Scientist: The target is the bacterial PqqA binding protein: MHDNDIPAIAPLYRFQWEEAQNCYVLLYPEGMIKLNLSAGEILEHCNGKLNINAIIALLQQKYPQANLANDVREFLETAHNNGWLSTEN

The starting nanobody, numbered sequentially along its chain, is: EVQLVESGGGLVQPGRSLTLSCAASGFSVFFYTTGWYRQAPGKQRELVAAIDGDRTDYADSVKGRFTISRDNAKNSIYLQMNSLRPEDTALYYCAARGWSPNSKIYWGQGTQVTVSS

Structure prediction before any mutation:
């Protein structure tokens, strides 16, 4: 994935907060993927409207003391390789 | 690669305080579920405290006495231990897990805390 890519949750998956599990999840027909709060916050910005640079900038503005860029890129690459994300190019 | 290095352990009298530190490298403490476990001789390793985003969780035996915190700028987590008791004597481990509950747990080598008169 490249910083100009615009990620969105892939059509097979539904991203939401799951009260019964007390965490963010990705739902698909055969199951559920549980995520920690930080991963869920990244995925909330994967809305098909923001490129990866913009997502990093928003998170970095919210957490100015952290160095997030490489971790966000690594997570998004993993999520894309798992088929959780689609991108426009 | 992923490394966790604990420090701050030692010998302390009952009722006193101690702060443990865990310096992380190879990942961001913001993106991982991180925490402290402890193991007393002859006992199983048990969770003491965990932090994930802005959520914290504590074992009942330490609630109200211990506080976990995170410093994203230093990529470190801390355990403030107040009102220490002899029962808190243990080897304390820093631990980290990625963003999934099924992810591998990474462990530090541990720092000894001994609470004795």
């Amino acid at each position: 994935m490249h910083d100009n890519d615009i990620p969105a949750i892939a059509p097979l998956y539904r991203f939401q907060w799951e009260e019964a599990q007390n965490c963010y999840v990705l739902l698909y027909p055969e199951g559920m993927i549980k995520l920690n709060l930080s991963a869920g916050e990244i995925l909330e910005h994967c809305n098909g409207k923001l490129n990866i640079n913009a997502i990093i900038a928003l998170l970095q503005q919210k957490y100015p003391q952290a160095n997030l860029a490489n971790d966000v890129r690594e997570f998004l690459e993993t999520a894309h390789n798992n088929g959780w994300l689609s991108t426009e190019n | 690669e992923v490394q966790l290095v604990e420090s701050g352990g030692g010998l302390v009298q009952p009722g006193r305080s101690l702060t443990l530190s865990c310096a992380a490298s190879g990942f961001s403490v913001f993106f991982y579920t991180t925490g402290w476990y402890r193991q007393a001789p002859g006992k199983q390793r048990e969770l003491v405290a965990a932090i994930d985003g802005d959520r914290t969780d504590y074992a009942d035996s330490v609630k109200g006495r211990f506080t976990i915190s995170r410093d994203n700028a230093k990529n470190s987590i801390y355990l403030q231990m107040n009102s220490l008791r002899p029962e808190d004597t243990a080897l304390y481990y820093c631990a980290a897990r990625g963003w999934s509950p099924n992810s591998k747990i990474y462990w530090g080598q541990g720092t000894q805390v001994t609470v004795s008169s």

Colleague: Every structure and binding effect here is a computer prediction, not a measurement.

Scientist: The first trial makes the binder swaps F31W and D52S. What happens?

Colleague: Phe31 in CDR1 lies against target Ser38, Ile42, Leu68, Asp71 and Val72, its backbone hydrogen-bonded to Asn36. Asp52 in CDR2 rests on target Asn36 and Leu37 and bonds to the latter's backbone. The pair ranks worse, so the starting design remains the parent, the best so far. No reliable pose emerges, and either swap could be responsible.

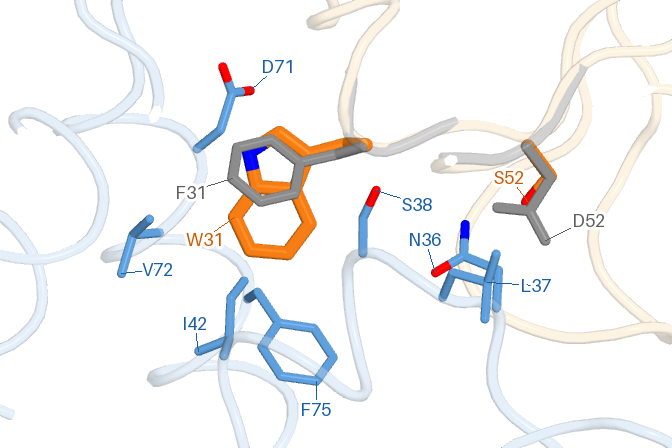
F31W and D52S overlaid on the parent's pose, with old side chains gray, new ones orange, and target residues, including Asn36, Leu37 and Ile42, blue. These views use one predicted model apiece and draw its polar contacts as dashes; the text counts only contacts that most of the models share.

Scientist: What about S28N in CDR1?

Colleague: Ser28 only grazes target Asp71. The ranking is about the same, and the parent stays. Asparagine hydrogen-bonds to target Asp71 and the Asn67 backbone, but these bonds may merely replace ones to water.

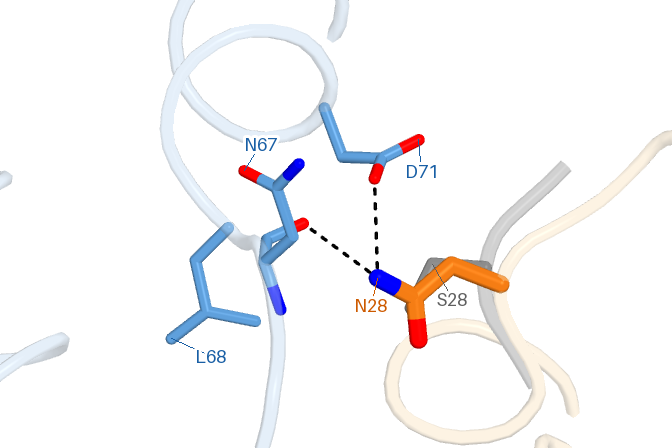
S28N beside target Asn67, Leu68 and Asp71.

Scientist: And S28T, at that same light contact with target Asp71?

Colleague: It ranks level with the parent and is not kept. Threonine also hydrogen-bonds to Asp71, suggesting that such a bond is worth little by itself.

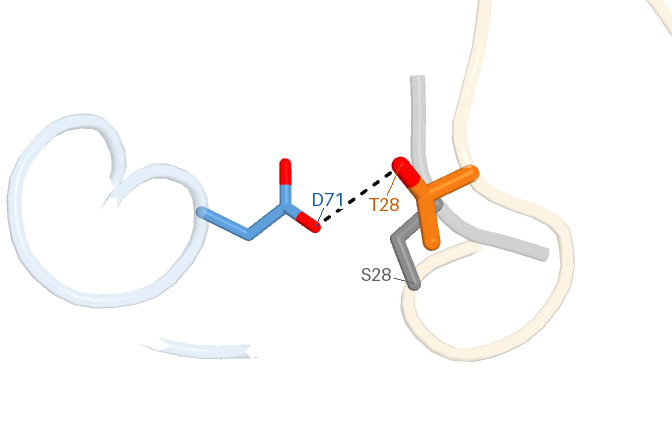
S28T beside target Asp71.

Scientist: How does F31M fare, replacing the ring that lies among target Ile42, Leu68 and Val72?

Colleague: It ranks better and becomes the parent. Met31 keeps the backbone bond to target Asn36 and meets Ile42, Asp71 and Phe75. Binder Ser28 gains a hydrogen bond to target Asp71, and binder Asp54 a salt bridge to target Lys62. A flexible hydrophobic chain may fit between these helices more easily than a rigid ring.

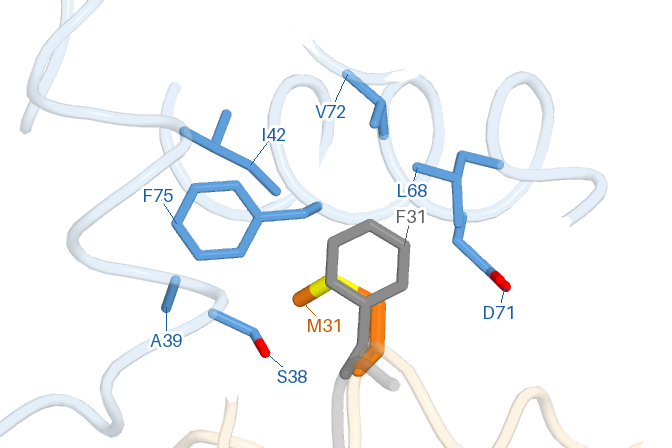
F31M among target Ile42, Leu68, Asp71 and Phe75.

Scientist: What comes of F30A with S100T?

Colleague: Phe30 in CDR1 contacts target Ser38, Tyr63 and Leu68, with a backbone bond to Ser38, while Ser100 in CDR3 has no steady partner. The modelled interaction gets much stronger, and both swaps carry forward. Ala30 only brushes target Ser38, Tyr63 and Ala66, and Thr100 skims target Ile33, Lys34, Leu35 and Trp84. Binder Met31 leaves target Ile42 and shifts its backbone bond from Asn36 to Ser38. Removing the ring may let CDR1 resettle, though neither swap is tested alone.

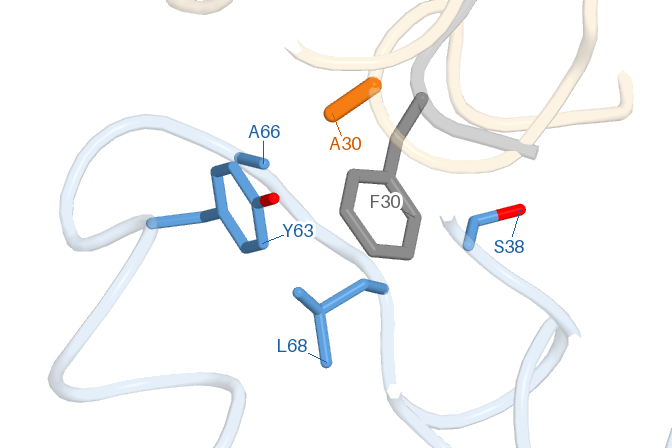
F30A near target Ser38, Tyr63, Ala66 and Leu68.

Scientist: And Y32L together with R55T?

Colleague: Tyr32 in CDR1 lightly touches target Asn36, Ser38, Asp71 and Glu74. Arg55 in CDR2 lies on target Trp17 and Leu37 and bonds to the Asn22 backbone. The ranking hardly moves, so the parent stands. Both new side chains make only faint contact. Hydrogen bonds to the target appear at binder Ala30 and Met31 and vanish at binder Thr33 and Gly98, perhaps cancelling out.

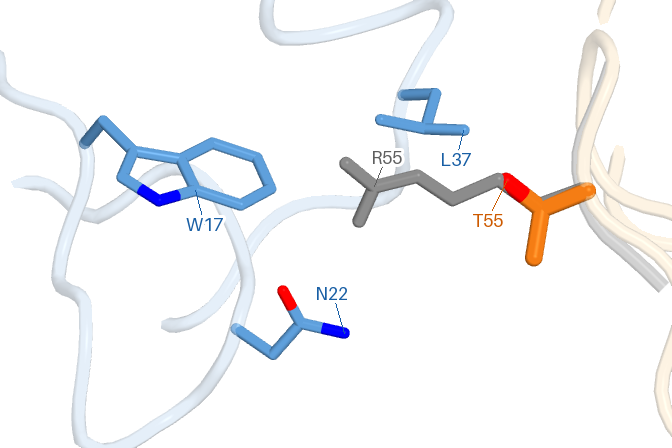
R55T near target Trp17, Asn22 and Leu37.

Scientist: What if that arginine alone changes, with R55Q?

Colleague: Again there is no real change, and the parent is retained. Glutamine keeps only the packing against target Leu37, so arginine's other contacts seem dispensable.

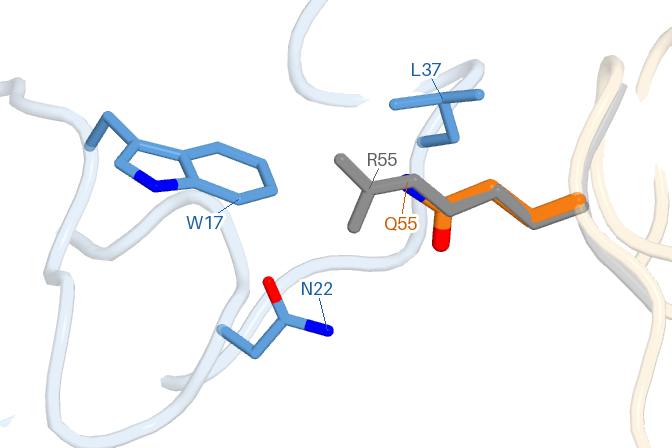
R55Q with target Trp17, Asn22 and Leu37.

Scientist: How about G98H in CDR3?

Colleague: Gly98 bonds to target Asn36 through its backbone. Histidine ranks worse and is dropped. That bond survives, but binder Met31 loses its packing against target Ser38, so the added bulk may disturb the neighbouring loop.

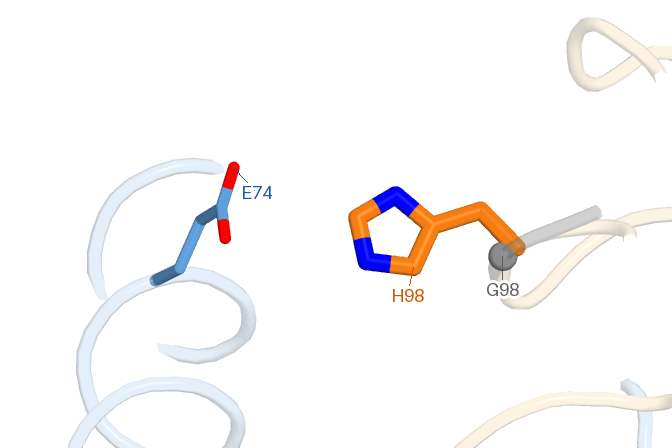
G98H beside target Glu74.

Scientist: What do F27Q and T33A do in CDR1?

Colleague: Phe27 grazes target Asp71, and Thr33 hydrogen-bonds to target Asn36. This trial ranks far worse than the parent. Gln27 contacts target Asp71 and bonds to Glu74, but Ala33 loses the Asn36 bond, and binder Met31 leaves target Tyr63. The missing hydroxyl may be costly, or the ring may have supported the loop.

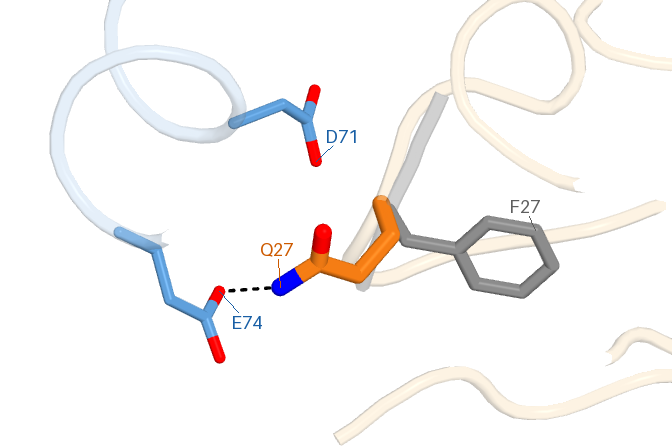
F27Q near target Asp71 and Glu74.

Scientist: And M31S with T100W?

Colleague: Met31 now sits against target Ser38, Tyr63, Leu68 and Asp71, while Thr100 skims target Ile33 through Leu35 and Trp84. The variant ranks far worse, with no dependable pose to explain why. Serine could leave a hydrophobic gap, and tryptophan could crowd the target's strand.

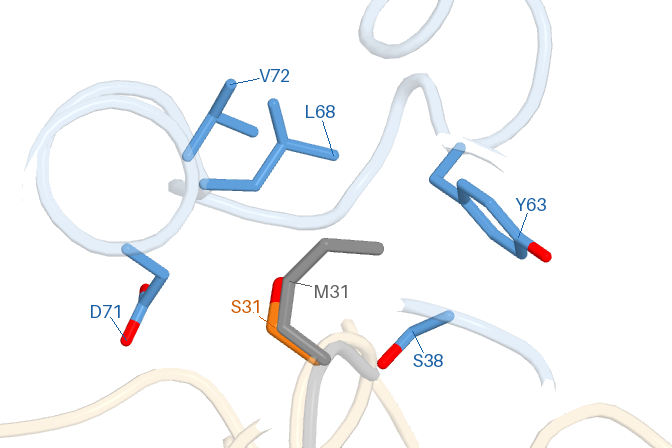
M31S overlaid on the parent's pose, near target Ser38, Tyr63, Leu68 and Asp71.

Scientist: Take F27I and D52K, where Phe27 brushes target Asp71 and Asp52 bonds to the target's Leu37 backbone. What is predicted?

Colleague: A far worse ranking, so neither is kept. The pose is uncertain, but lysine cannot accept a hydrogen bond as aspartate does, which may contribute.

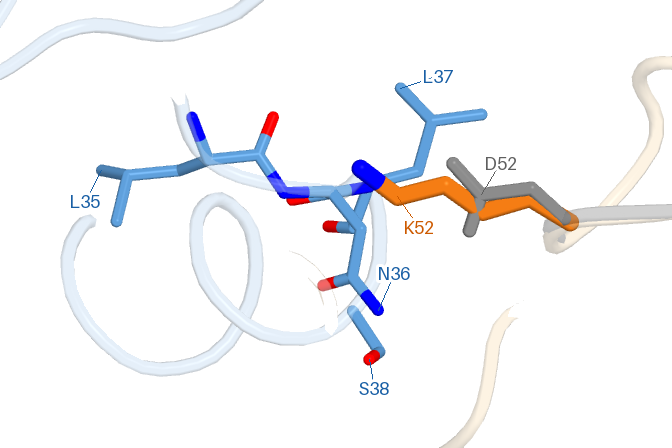
D52K overlaid on the parent's pose, beside target Leu35 through Ser38.

Scientist: What about W99F and N102L in CDR3?

Colleague: Trp99 pairs backbone to backbone with target Asn36 and rests on Ala39 and Phe75. Binder Asn102 has no consistent contact. The modelled interaction gets stronger, making this the parent. Phe99 keeps those contacts and adds target Ser38 and Asp71, while binder Ala30 and Met31 regain backbone bonds to target Ser38 and Asn36, respectively. The smaller ring may seat more closely, though binder Leu102, still without a steady partner, could help indirectly.

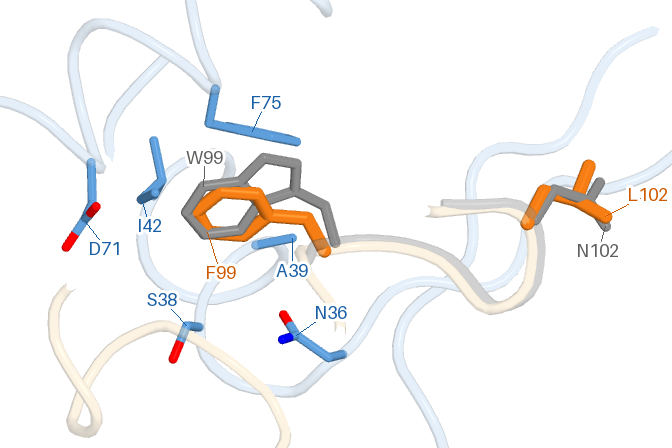
W99F and N102L with target Asn36, Ser38, Ala39, Asp71 and Phe75.

Scientist: How does T33E do, replacing the threonine bonded to target Asn36?

Colleague: It ranks worse, and threonine stays. Glutamate makes only glancing contact with Asn36, probably because its long, charged side chain cannot reproduce the short hydroxyl's bond.

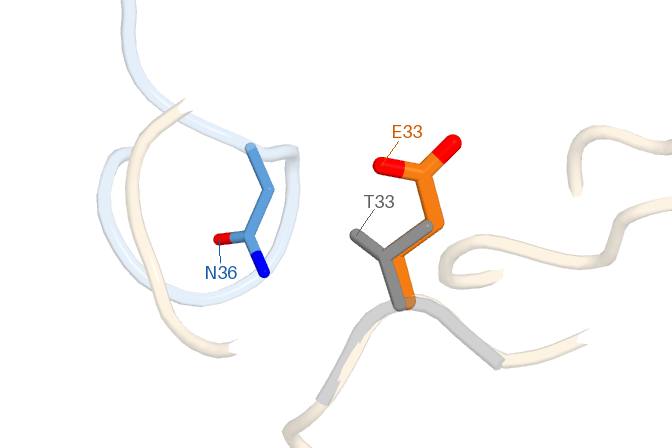
T33E beside target Asn36.

Scientist: And D52W, at the aspartate nestled against target Asn36 and Leu37?

Colleague: That ranks far worse and is discarded. No trustworthy pose is found, but this lone swap suggests that the site suits a small hydrogen-bond acceptor, consistent with the serine and lysine trials.

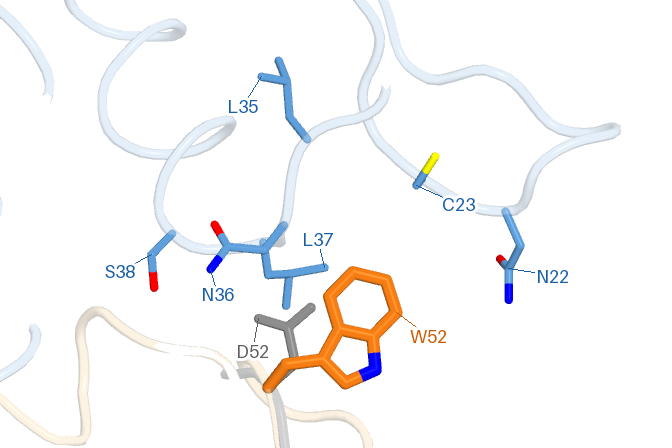
D52W overlaid on the parent's pose, near target Asn22, Asn36 and Leu37.

Scientist: What follows from T33I with F99Y?

Colleague: Thr33 bonds to target Asn36, and Phe99's ring meets target Ser38, Ala39, Asp71 and Phe75. The modelled interaction becomes much weaker than the parent's. Ile33 touches Asn36 without bonding, Tyr99 loses the Ser38 and Asp71 packing, and binder Ala30 loses its backbone bond. Removing one hydroxyl and adding another could both hurt.

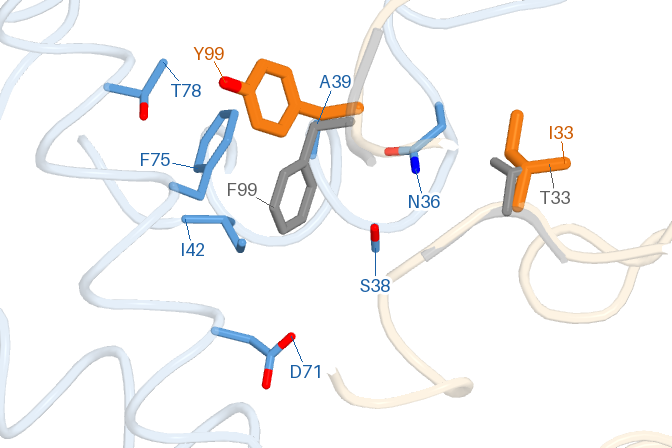
T33I and F99Y with target Asn36, Ala39, Asp71 and Phe75.

Scientist: How about F27I with R55K?

Colleague: Phe27 grazes target Asp71, while Arg55 contacts target Leu37 and the Asn22 backbone. The pair ranks far worse, leaving the parent in place. Ile27 still grazes Asp71, Lys55 scarcely reaches Asn22, and binder Met31 and Phe99 both lose contacts. Since position 55 tolerates other swaps, I suspect Phe27 helps shape CDR1, though it is never changed alone.

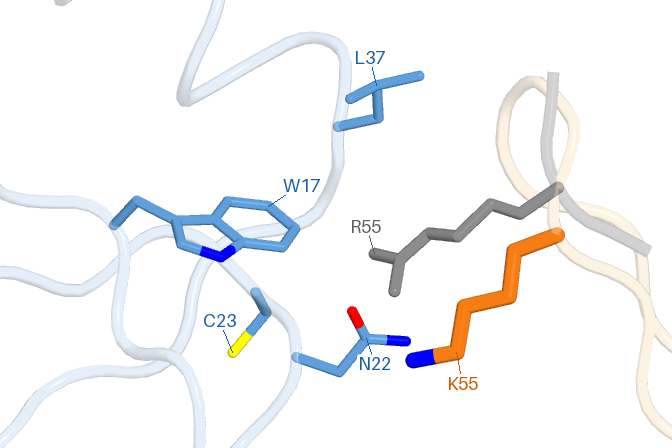
R55K near target Trp17, Asn22, Cys23 and Leu37.

Scientist: A30F and M31F restore the starting rings. What is the result?

Colleague: Ala30 bonds to target Ser38, and Met31 bonds to target Asn36 and Ser38 while lying against Tyr63, Leu68 and Asp71. The reversal ranks far worse and is not adopted. Phe30 takes over Tyr63, Phe31 recovers its original packing without the backbone bonds, and binder framework residues Asn72 and Ala73 leave target Gln65. Adjacent rings may keep the nanobody from settling closely.

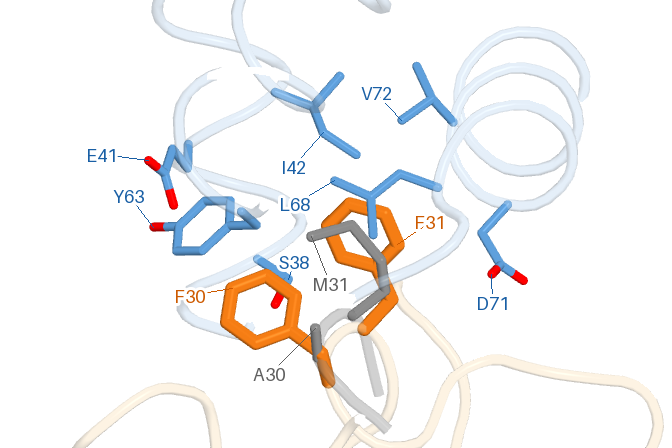
A30F and M31F among target Ser38, Ile42, Tyr63 and Leu68.

Scientist: What do P101S and I105L do in CDR3?

Colleague: Pro101 leans on target Lys34, and binder Ile105 has no steady contact. This variant ranks better and becomes the parent. Ser101 bonds to the Lys34 backbone through both its backbone and its hydroxyl, and binder Thr100 settles onto target Ile33, Leu35 and Trp84. Proline lacks a backbone NH, so serine plausibly allows pairing with the target's strand. Binder Leu105 makes no steady contact, but its contribution cannot be separated.

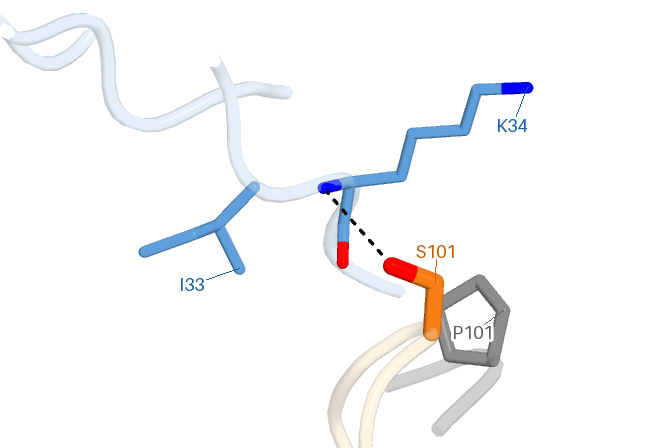
P101S beside target Ile33 and Lys34.

Scientist: And F99Y with S101P?

Colleague: Phe99 now contacts target Ser38, Ala39, Ile42, Asp71 and Phe75, while Ser101 pairs with target Lys34. The modelled interaction gets weaker, so the parent stays. Tyr99 bonds to the Asp71 backbone but packs against only Ala39 and Phe75. Pro101 gives up the Lys34 bonds, and binder Thr100 loses its packing. That fits the strand-pairing idea, though tyrosine may share the blame.

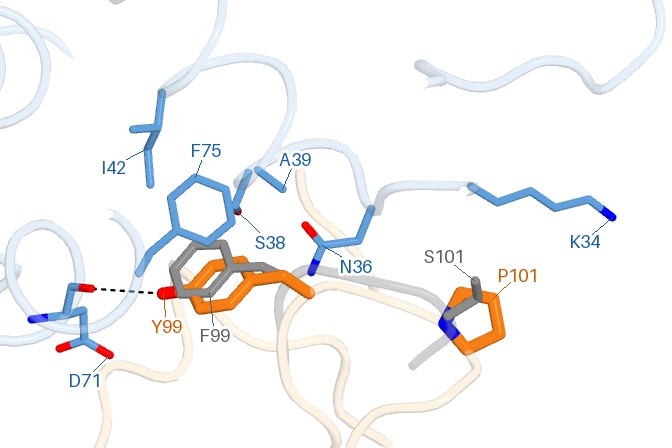
F99Y and S101P with target Lys34, Ala39, Asp71 and Phe75.

Scientist: Which design ranks best overall?

Colleague: The one carrying F30A, F31M, W99F, S100T, P101S, N102L and I105L. It ranks far better than the start, with a confidently predicted interface: EVQLVESGGGLVQPGRSLTLSCAASGFSVAMYTTGWYRQAPGKQRELVAAIDGDRTDYADSVKGRFTISRDNAKNSIYLQMNSLRPEDTALYYCAARGFTSLSKLYWGQGTQVTVSS

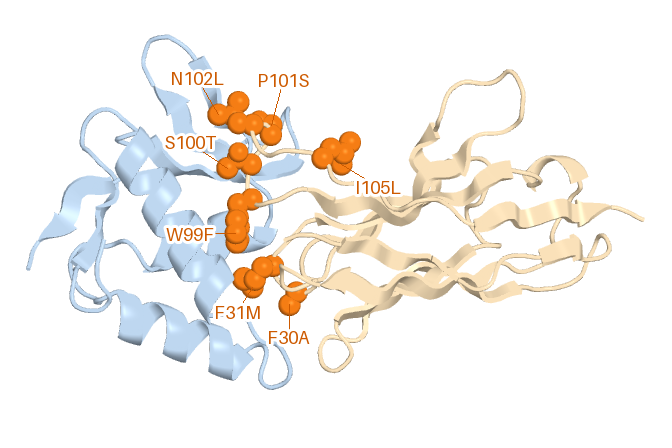
The whole final complex, with the target pale blue, the binder pale orange, and side chains that differ from the start as orange spheres.

Scientist: So what does this target want from a binder?

Colleague: The predictions favor hydrogen bonds along target Lys34 to Ser38, many from the binder's backbone at positions 30, 31, 98, 99 and 101. Short polar side chains complete that network: binder Thr33 to target Asn36, binder Asp52 to the target's Leu37 backbone, and binder Ser101 to the target's Lys34 backbone.

They also favor moderate bulk: flexible methionine at binder position 31 against target Tyr63 and Leu68, a small neighbour at 30, phenylalanine at 99 against target Ala39, Ile42 and Phe75, and threonine at 100 against target Ile33, Leu35 and Trp84. The preferences at 30 and 99 to 101 rest on paired swaps.

On the binder, the predictions argue against adjacent rings at 30 and 31, bulk at 52 or 98, and losing the hydroxyl at 33. Less certainly, they disfavor tyrosine at 99, proline at 101 and replacing Phe27. The polar swaps tried at 28 and 55 bring no predicted gain.